# Nanobody variants against an HPF/RaiA family protein

The target is an HPF/RaiA family ribosome-associated protein from Alphaproteobacteria.

Target sequence: MLVQINSDNNINAGEGFIADIEANLRERLSRYEDRLTRVEVHLRDVNAASNVGDDKQCTIEVRPNGLGPLTVTDAAGTVPQALAGATSKVLVALERTFGKLTSRKGH

Starting nanobody, numbered sequentially rather than by an antibody scheme: QLQLVESGGGLVQAGGSLRLSCTASGSFSFAGWFRQGPGKEREFVAYIFSSGGSTYYADSVKGRFTISRDNAKNTLYLQMNSLKSEDTAVYYCAAASPLNIFELVWGKGTRVTVSS

This is the structural model for those sequences.
């Protein structure tokens, strides 16, 4: 499972935080390690449209073996909050996807 | 488990300065300051990424507040200058452990009161 973290230039998270994101995502997604080829994370600051304070955005795209990509997005007032929300959403999406395909065999 | 203790709050005249400290029981990755004024929702003030990262500020405090960290002491600071009455709030430190960056741990807060 390849993990790639990308951030907008105006989000200077630093190498230490990027490494922390990768390590934590690998842990959270560890039960899907054999079923995902790639995990991409995109961190954005959407200040230009600015409004009600949810100006940080995290998009996570995962690539399940033999299925189309799954993409989730969350927005929050800080990068870690947006990341946490997007991570929760992708875990729900993976559970729904693999729960339907690999749930206890009726067969 | 990460634990956070804030200090440095108090009563100060408008135009004055205060420095808040937040001491963590261990190393932390992301960390920041939030505040809750009377009858208001908790709002973002400033945050700092781990080593090599940038700082970010709410528009209402830019140019007046400075966030910093001392990783050797596991301590986060907020230097507050040119204080205004609207800065009156309980200030909370929040941080994440490198082992679980998805969950912020919160301090109990320190009160800052800015009098006219």
């Amino acid at each position: 499972m390849l993990v790639q973290i990308n951030s907008d230039n105006n989000i200077n998270a630093g190498e230490g935080f990027i490494a922390d994101i990768e390590a934590n995502l690998r842990e959270r997604l560890s039960r899907y390690e054999d079923r995902l080829t790639r995990v991409e994370v995109h961190l954005r600051d959407v200040n230009a449209a600015s409004n009600v304070g949810d100006d940080k955005q995290c998009t996570i795209e995962v690539r399940p073996n033999g299925l189309g990509p799954l993409t989730v997005t969350d927005a929050a007032g800080t990068v870690p909050q947006a990341l946490a929300g997007a991570t929760s959403k992708v875990l729900v999406a993976l559970e729904r996807t693999f729960g339907k395909l690999t749930s206890r065999k009726g067969h | 488990q990460l634990q956070l203790v804030e200090s440095g709050g108090g009563l100060v005249q408008a135009g004055g300065s205060l420095r808040l400290s937040c001491t963590a029981s261990g190393s932390f990755s992301f960390a920041g300051w939030f505040r809750q004024g009377p009858g208001k929702e908790r709002e973002f003030v400033a945050y700092i990424f781990s080593s090599g990262g940038s700082t970010y500020y709410a528009d209402s405090v830019k140019g007046r507040f400075t966030i910093s960290r001392d990783n050797a002491k596991n301590t986060l600071y907020l230097q507050m200058n040119s204080l205004k009455s609207e800065d009156t709030a309980v200030y909370y430190c929040a941080a994440a452990s490198p082992l679980n960056i998805f969950e912020l741990v919160w301090g109990k807060g320190t009160r800052v009161t800015v009098s006219s």

All structures and outcomes here are computed predictions, and none comes from a measurement.

## 1. S29F

Binder S29, in CDR1, hydrogen bonds to D20 on a target helix. With S29F, the predicted affinity of the binder for the target falls sharply. The mutant cannot be placed on the target with confidence. Phenylalanine has no hydroxyl to offer the aspartate, and its ring is probably too large for the space. The starting design remains the parent sequence.

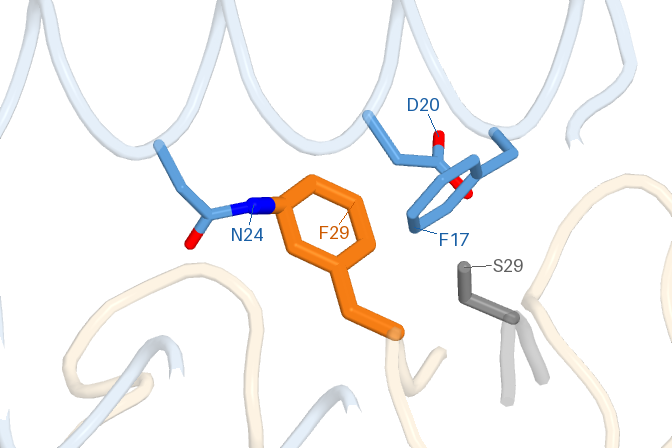
S29F beside target F17, D20 and N24, with the old side chain in gray, the new one in orange and target residues in blue. These views use one predicted model apiece and draw its polar contacts as dashes; only those that persist from model to model count as bonds in the text.

## 2. I101L

In CDR3, binder I101 rests against target D20, I21 and N24, and its backbone hydrogen bonds to N24. Carrying I101L, the binder forms a modelled interaction that roughly matches that of the parent sequence. Leucine keeps these contacts and adds target F17, while binder Y56 picks up target I11. Either aliphatic isomer seems to fit this helix face, and I101 stays.

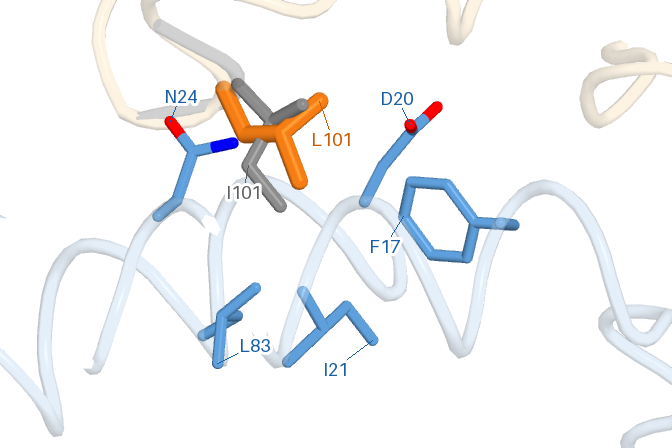
I101L with target F17, D20, I21, N24 and L83.

## 3. S50G

Binder S50, in CDR2, hydrogen bonds to the backbone of target F17. Predicted binding after S50G is about the same. Glycine makes no lasting contact with the target, so the serine's bond appears to contribute little, perhaps because water can replace it. The substitution is not kept.

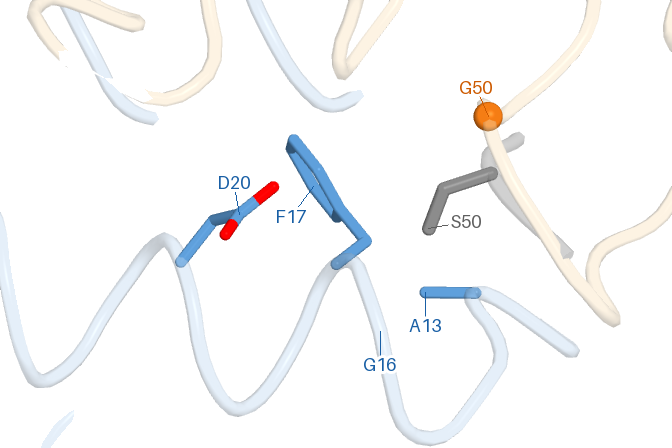
S50G near target A13, G16, F17 and D20.

## 4. F49Y

The ring of binder F49, also in CDR2, lies among target I11, A13, F17 and V79. With F49Y, the computed affinity stays about where it was. Tyrosine retains only A13 and F17, and binder F30 loses its contact with target T78. This hydrophobic patch apparently tolerates the added hydroxyl here without profiting from it, and the parent sequence keeps F49.

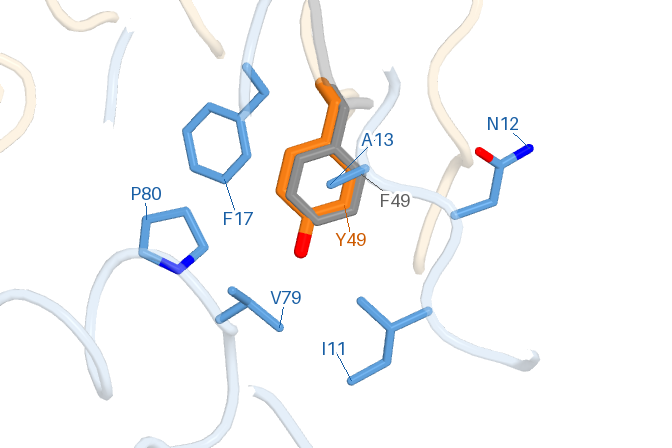
F49Y among target I11, N12, A13, F17, V79 and P80.

## 5. P98G

Binder P98, in CDR3, hydrogen bonds through its backbone to target N24. Carrying P98G, the binder is predicted to interact far more weakly than the parent sequence does. No reliable binding mode emerges. Glycine could make the same backbone bond, so the likely loss is the proline ring's restraint on the shape of the loop. P98 is retained.

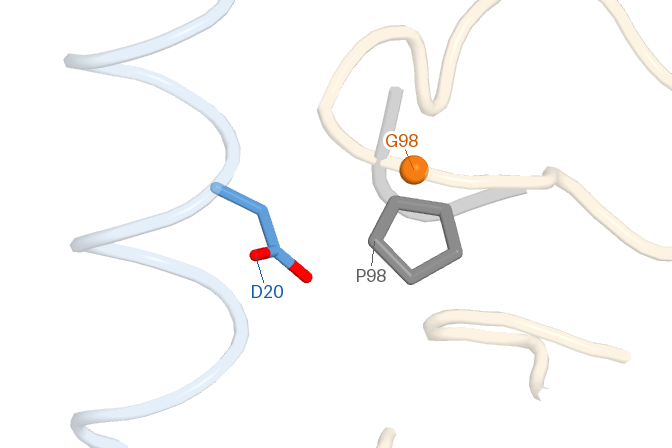
P98G laid onto the pose of the parent sequence, with target D20.

## 6. S51T

Binder S51, in CDR2, only grazes target G14 and G16, where a loop runs into the helix. Binding after S51T is expected to be about the same. Threonine is just as marginal against the two glycines, although binder L104 now meets target Q81. The extra methyl group probably finds little surface to cover, and it is not carried forward.

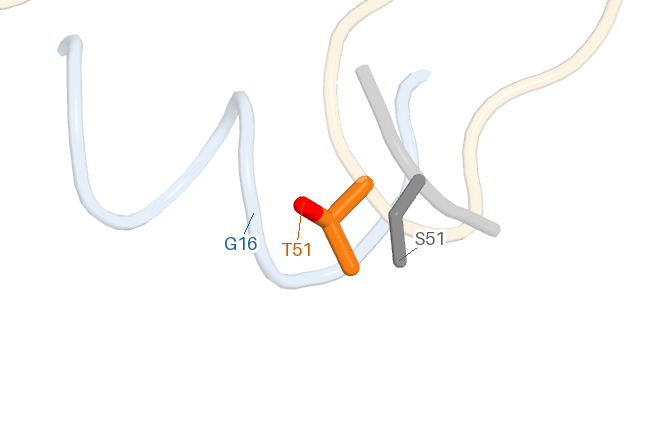
S51T next to target G16.

## 7. S51R and Y56W

This mutant changes binder S51, at the fringe of target G14 and G16, and binder Y56, which hydrogen bonds to the backbone of target N10. With S51R and Y56W, the predicted affinity rises.

W56 lies against target N10, I11, D45 and K56, whereas R51 has no settled partner. Elsewhere, binder Y47 gains target P80 and binder F30 loses target T78. The broad indole, spanning loop and strand residues, is a plausible source of the gain, but neither substitution is tested alone. Both enter the parent sequence.

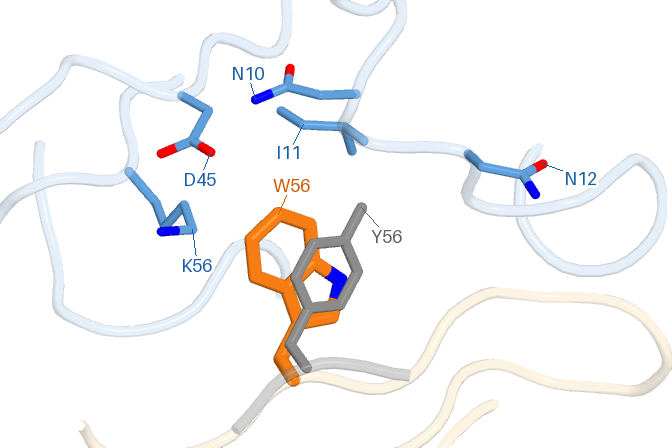
Y56W with target N10, I11, N12, D45 and K56.

## 8. F102S

Binder F102, in CDR3, sits between two target helices, touching N24, L25 and R28 on one and L83, A84 and T87 on the other. Carrying F102S, the binder forms a far weaker predicted interaction than the parent sequence. Its position on the target becomes uncertain. A small polar serine presumably leaves this largely nonpolar groove unfilled. F102 stays.

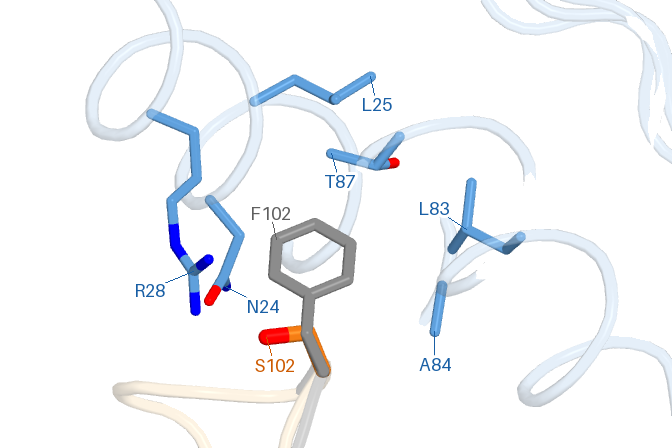
F102S laid onto the pose of the parent sequence, with target N24, L25, R28, L83, A84 and T87.

## 9. F30W

In the current parent sequence, binder F30 of CDR1 contacts target F17 and P80. Modelled binding after F30W is stronger. Tryptophan keeps both partners and extends to target Q81, and binder I101 gains target F17. The larger ring system probably covers more of the surface where the two helices lie side by side. W30 joins the parent sequence.

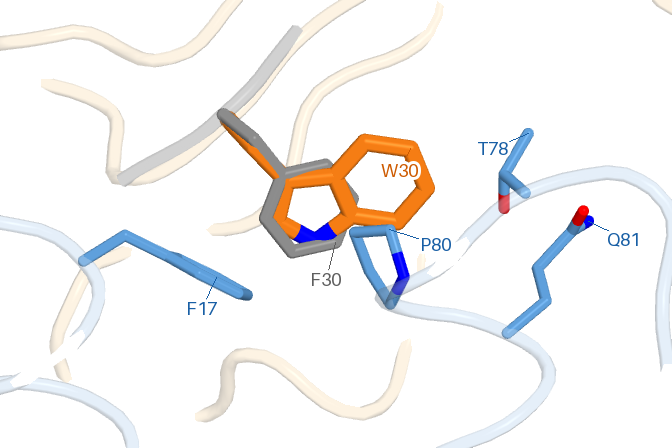
F30W beside target F17, T78, P80 and Q81.

## 10. W30N

Binder W30 now spans target F17, P80 and Q81. With W30N, the computed affinity falls steeply. No trustworthy arrangement of the complex is found. Asparagine is short and polar, and likely cannot replace the flat surface that phenylalanine or tryptophan presents to the rings of target F17 and P80. The tryptophan remains.

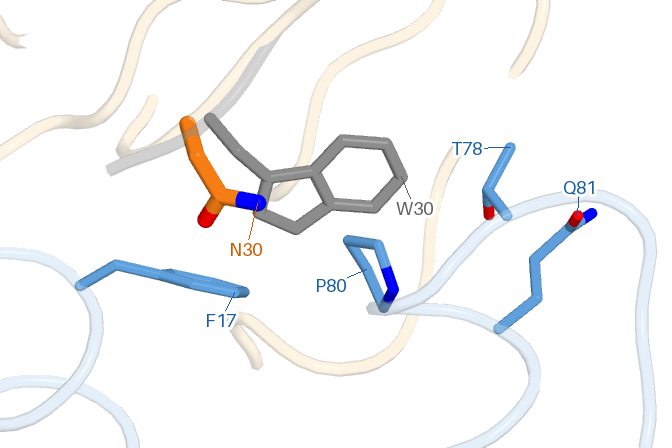
W30N beside target F17, T78, P80 and Q81.

## 11. F49Y in the current parent sequence

With R51, W56 and W30 in place, binder F49 touches target A13 and F17. Carrying F49Y, the binder forms a modelled interaction far weaker than that of the parent sequence.

Tyrosine keeps both contacts and adds target P80, so the contacts do not explain the drop. The same substitution is neutral in mutant 4, which suggests that the intervening changes leave less room for a hydroxyl, or less access to water for it. F49 is kept.

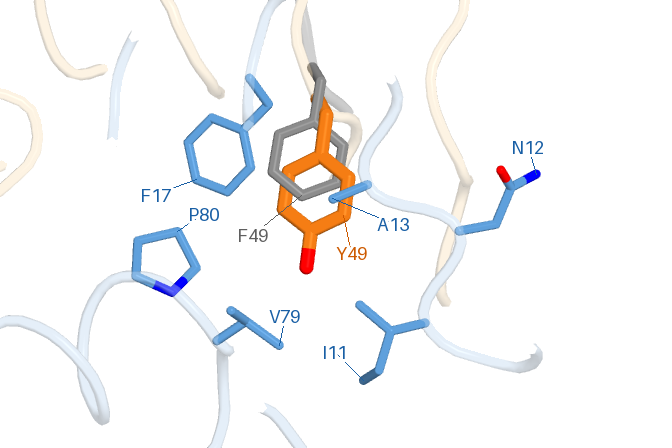
F49Y with target I11, N12, A13, F17, V79 and P80.

## 12. S29V and S54G

Binder S29 hydrogen bonds to target D20, and binder S54, in CDR2, pairs backbone to backbone with target N12. Predicted binding after S29V and S54G is much weaker. G54 preserves the backbone bond, while V29 only brushes D20. Losing the hydroxyl beside the aspartate is a likely cause, although glycine may also loosen CDR2, and the two effects cannot be separated. Neither substitution is adopted.

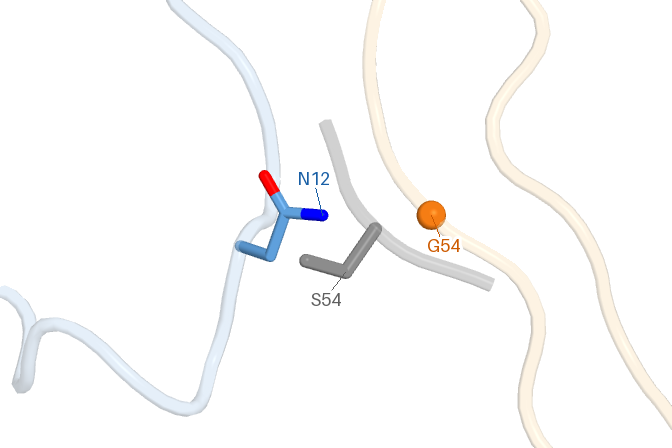
S54G opposite target N12.

## 13. F102E

Binder F102 still occupies the groove lined by target N24, L25, R28, L83, A84 and T87. With F102E, the expected affinity falls a long way. The mutant has no dependable placement. Glutamate could in principle pair with R28, but burying a charge beside the target's leucines probably costs more than such a pairing would return. The parent sequence is unchanged.

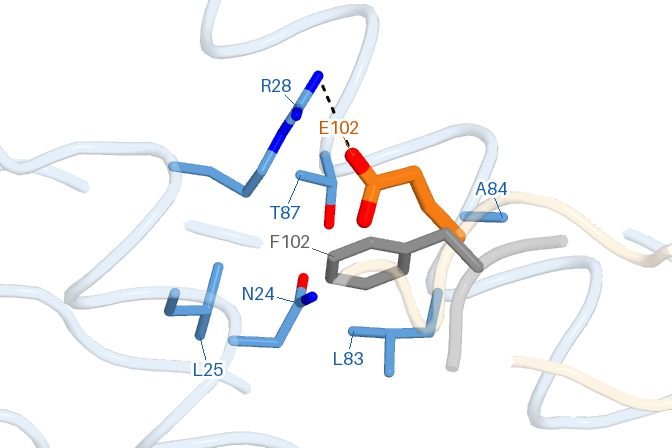
F102E among target N24, L25, R28, L83, A84 and T87.

## 14. S54D and I101T

Binder S54 shares a backbone hydrogen bond with target N12. Binder I101 covers target F17, D20, I21 and N24, with a backbone bond to N24. Carrying S54D and I101T, the binder is predicted to hold the target far more weakly than the parent sequence.

The modelled complex is too uncertain to assign contacts. Threonine offers less nonpolar surface than isoleucine or leucine, and aspartate brings a charge next to the backbone pairing. Either or both could be responsible, and both are dropped.

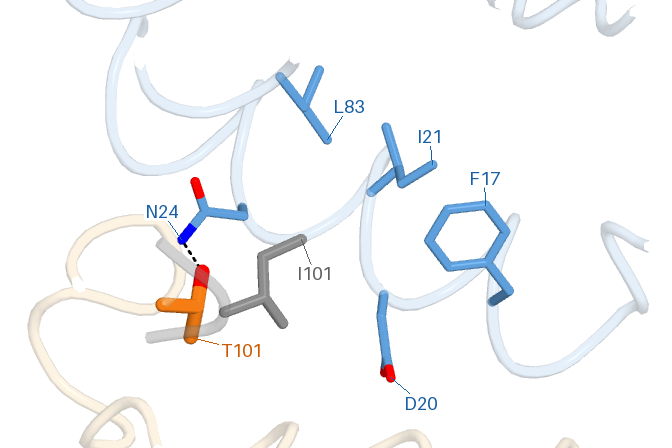
I101T with target F17, D20, I21, N24 and L83.

## 15. W56Y and F102N

Binder W56 currently touches target N10, I11 and K56, and binder F102 fills the groove between the target helices. Computed binding after W56Y and F102N is far weaker.

Y56 hydrogen bonds to the backbone of target N12. N102 hydrogen bonds to target N24 and keeps A84 and T87, but loses L25, R28 and L83. A poorly filled groove would agree with mutants 8 and 13, though removing the indole may contribute too. The parent sequence keeps W56 and F102.

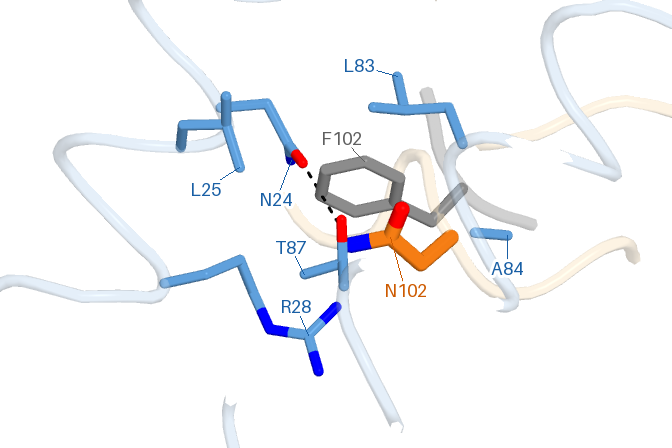
F102N among target N24, L25, R28, L83, A84 and T87.

## 16. Y47L

Binder Y47, on the strand leading into CDR2, contacts target T78 and P80 and hydrogen bonds to the backbone of target V79. With Y47L, the predicted affinity rises. Leucine keeps T78 and P80 and gives up the hydrogen bond, so the contacts alone do not account for the gain. A smaller nonpolar side chain may let its neighbors settle more comfortably. L47 enters the parent sequence.

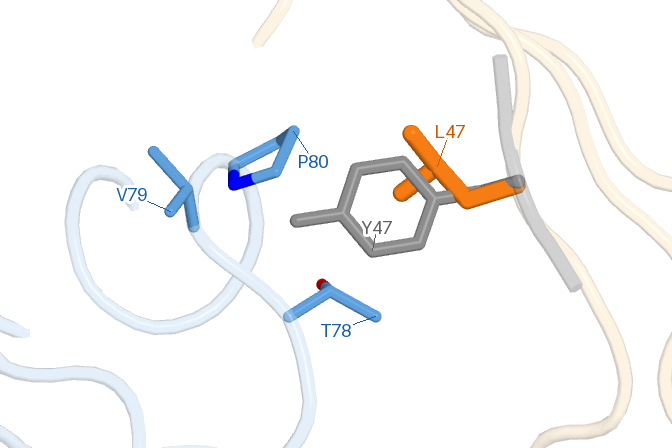
Y47L next to target T78, V79 and P80.

## 17. S29T

Binder S29 still hydrogen bonds to target D20. Carrying S29T, the binder forms a predicted interaction much weaker than that of the parent sequence.

Threonine keeps the bond and also presses against D20. Binder N100 gains a hydrogen bond to target R28, while binder I101 loses target F17. These shifts do not clearly explain so large a loss, but the added methyl group may crowd the site, as phenylalanine and valine could too. S29 stays.

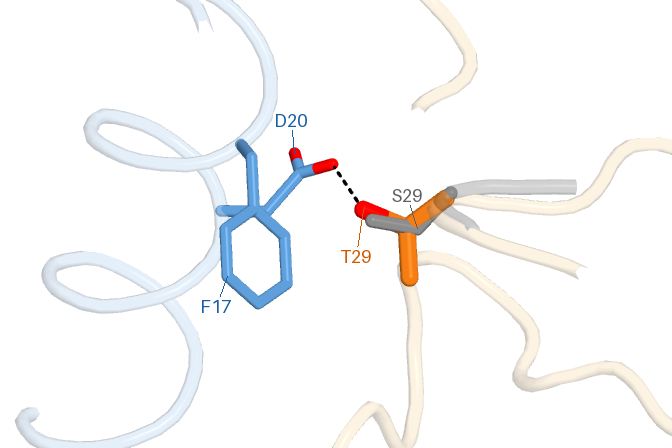
S29T beside target F17 and D20.

## The best design and what the predictions favor

Mutant 16 is the best overall. It carries F30W, Y47L, S51R and Y56W, is predicted to bind far better than the starting nanobody, and has a confidently modelled interface.

Final sequence: QLQLVESGGGLVQAGGSLRLSCTASGSFSWAGWFRQGPGKEREFVALIFSRGGSTWYADSVKGRFTISRDNAKNTLYLQMNSLKSEDTAVYYCAAASPLNIFELVWGKGTRVTVSS

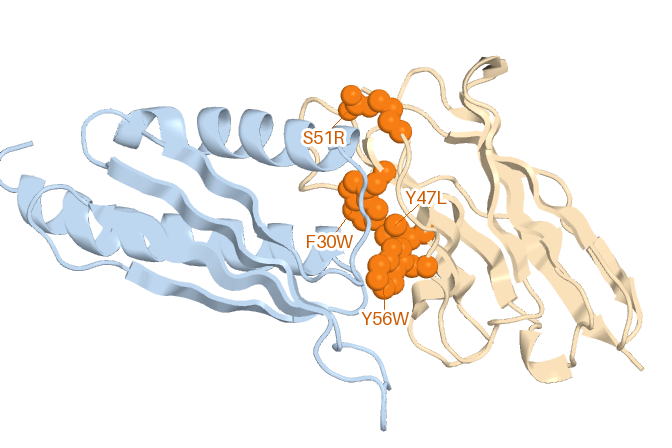
The whole final complex, with the target in pale blue, the binder in pale orange and the side chains that differ from the start as orange spheres.

The predictions favor nonpolar cover for the two target helices. Binder position 102 does best with phenylalanine in the groove around target L25 and L83. Position 101 takes isoleucine or leucine against target I21, and position 30 prefers tryptophan over target F17 and P80. Nearby, leucine is favored at binder position 47 and phenylalanine at 49. Tryptophan at 56, against target I11 and K56, is favored together with R51. In the final model that arginine forms a salt bridge with target D20 and bonds to the backbone of target G16, though its own contribution is unknown.

The favored polar contacts are compact: serine at binder position 29 facing target D20, the backbone of binder S54 pairing with target N12, and the backbones of binder P98, N100 and I101 meeting target N24. The proline probably holds that loop in shape. Binder positions 50 and 51 appear more forgiving.

The predictions disfavor small polar or charged residues at binder position 102, asparagine at 30, glycine at 98 and each larger replacement tried for S29. They also disfavor tyrosine at 49 once W30, R51 and W56 are present, so a substitution that looks harmless in one background needs checking again in the next.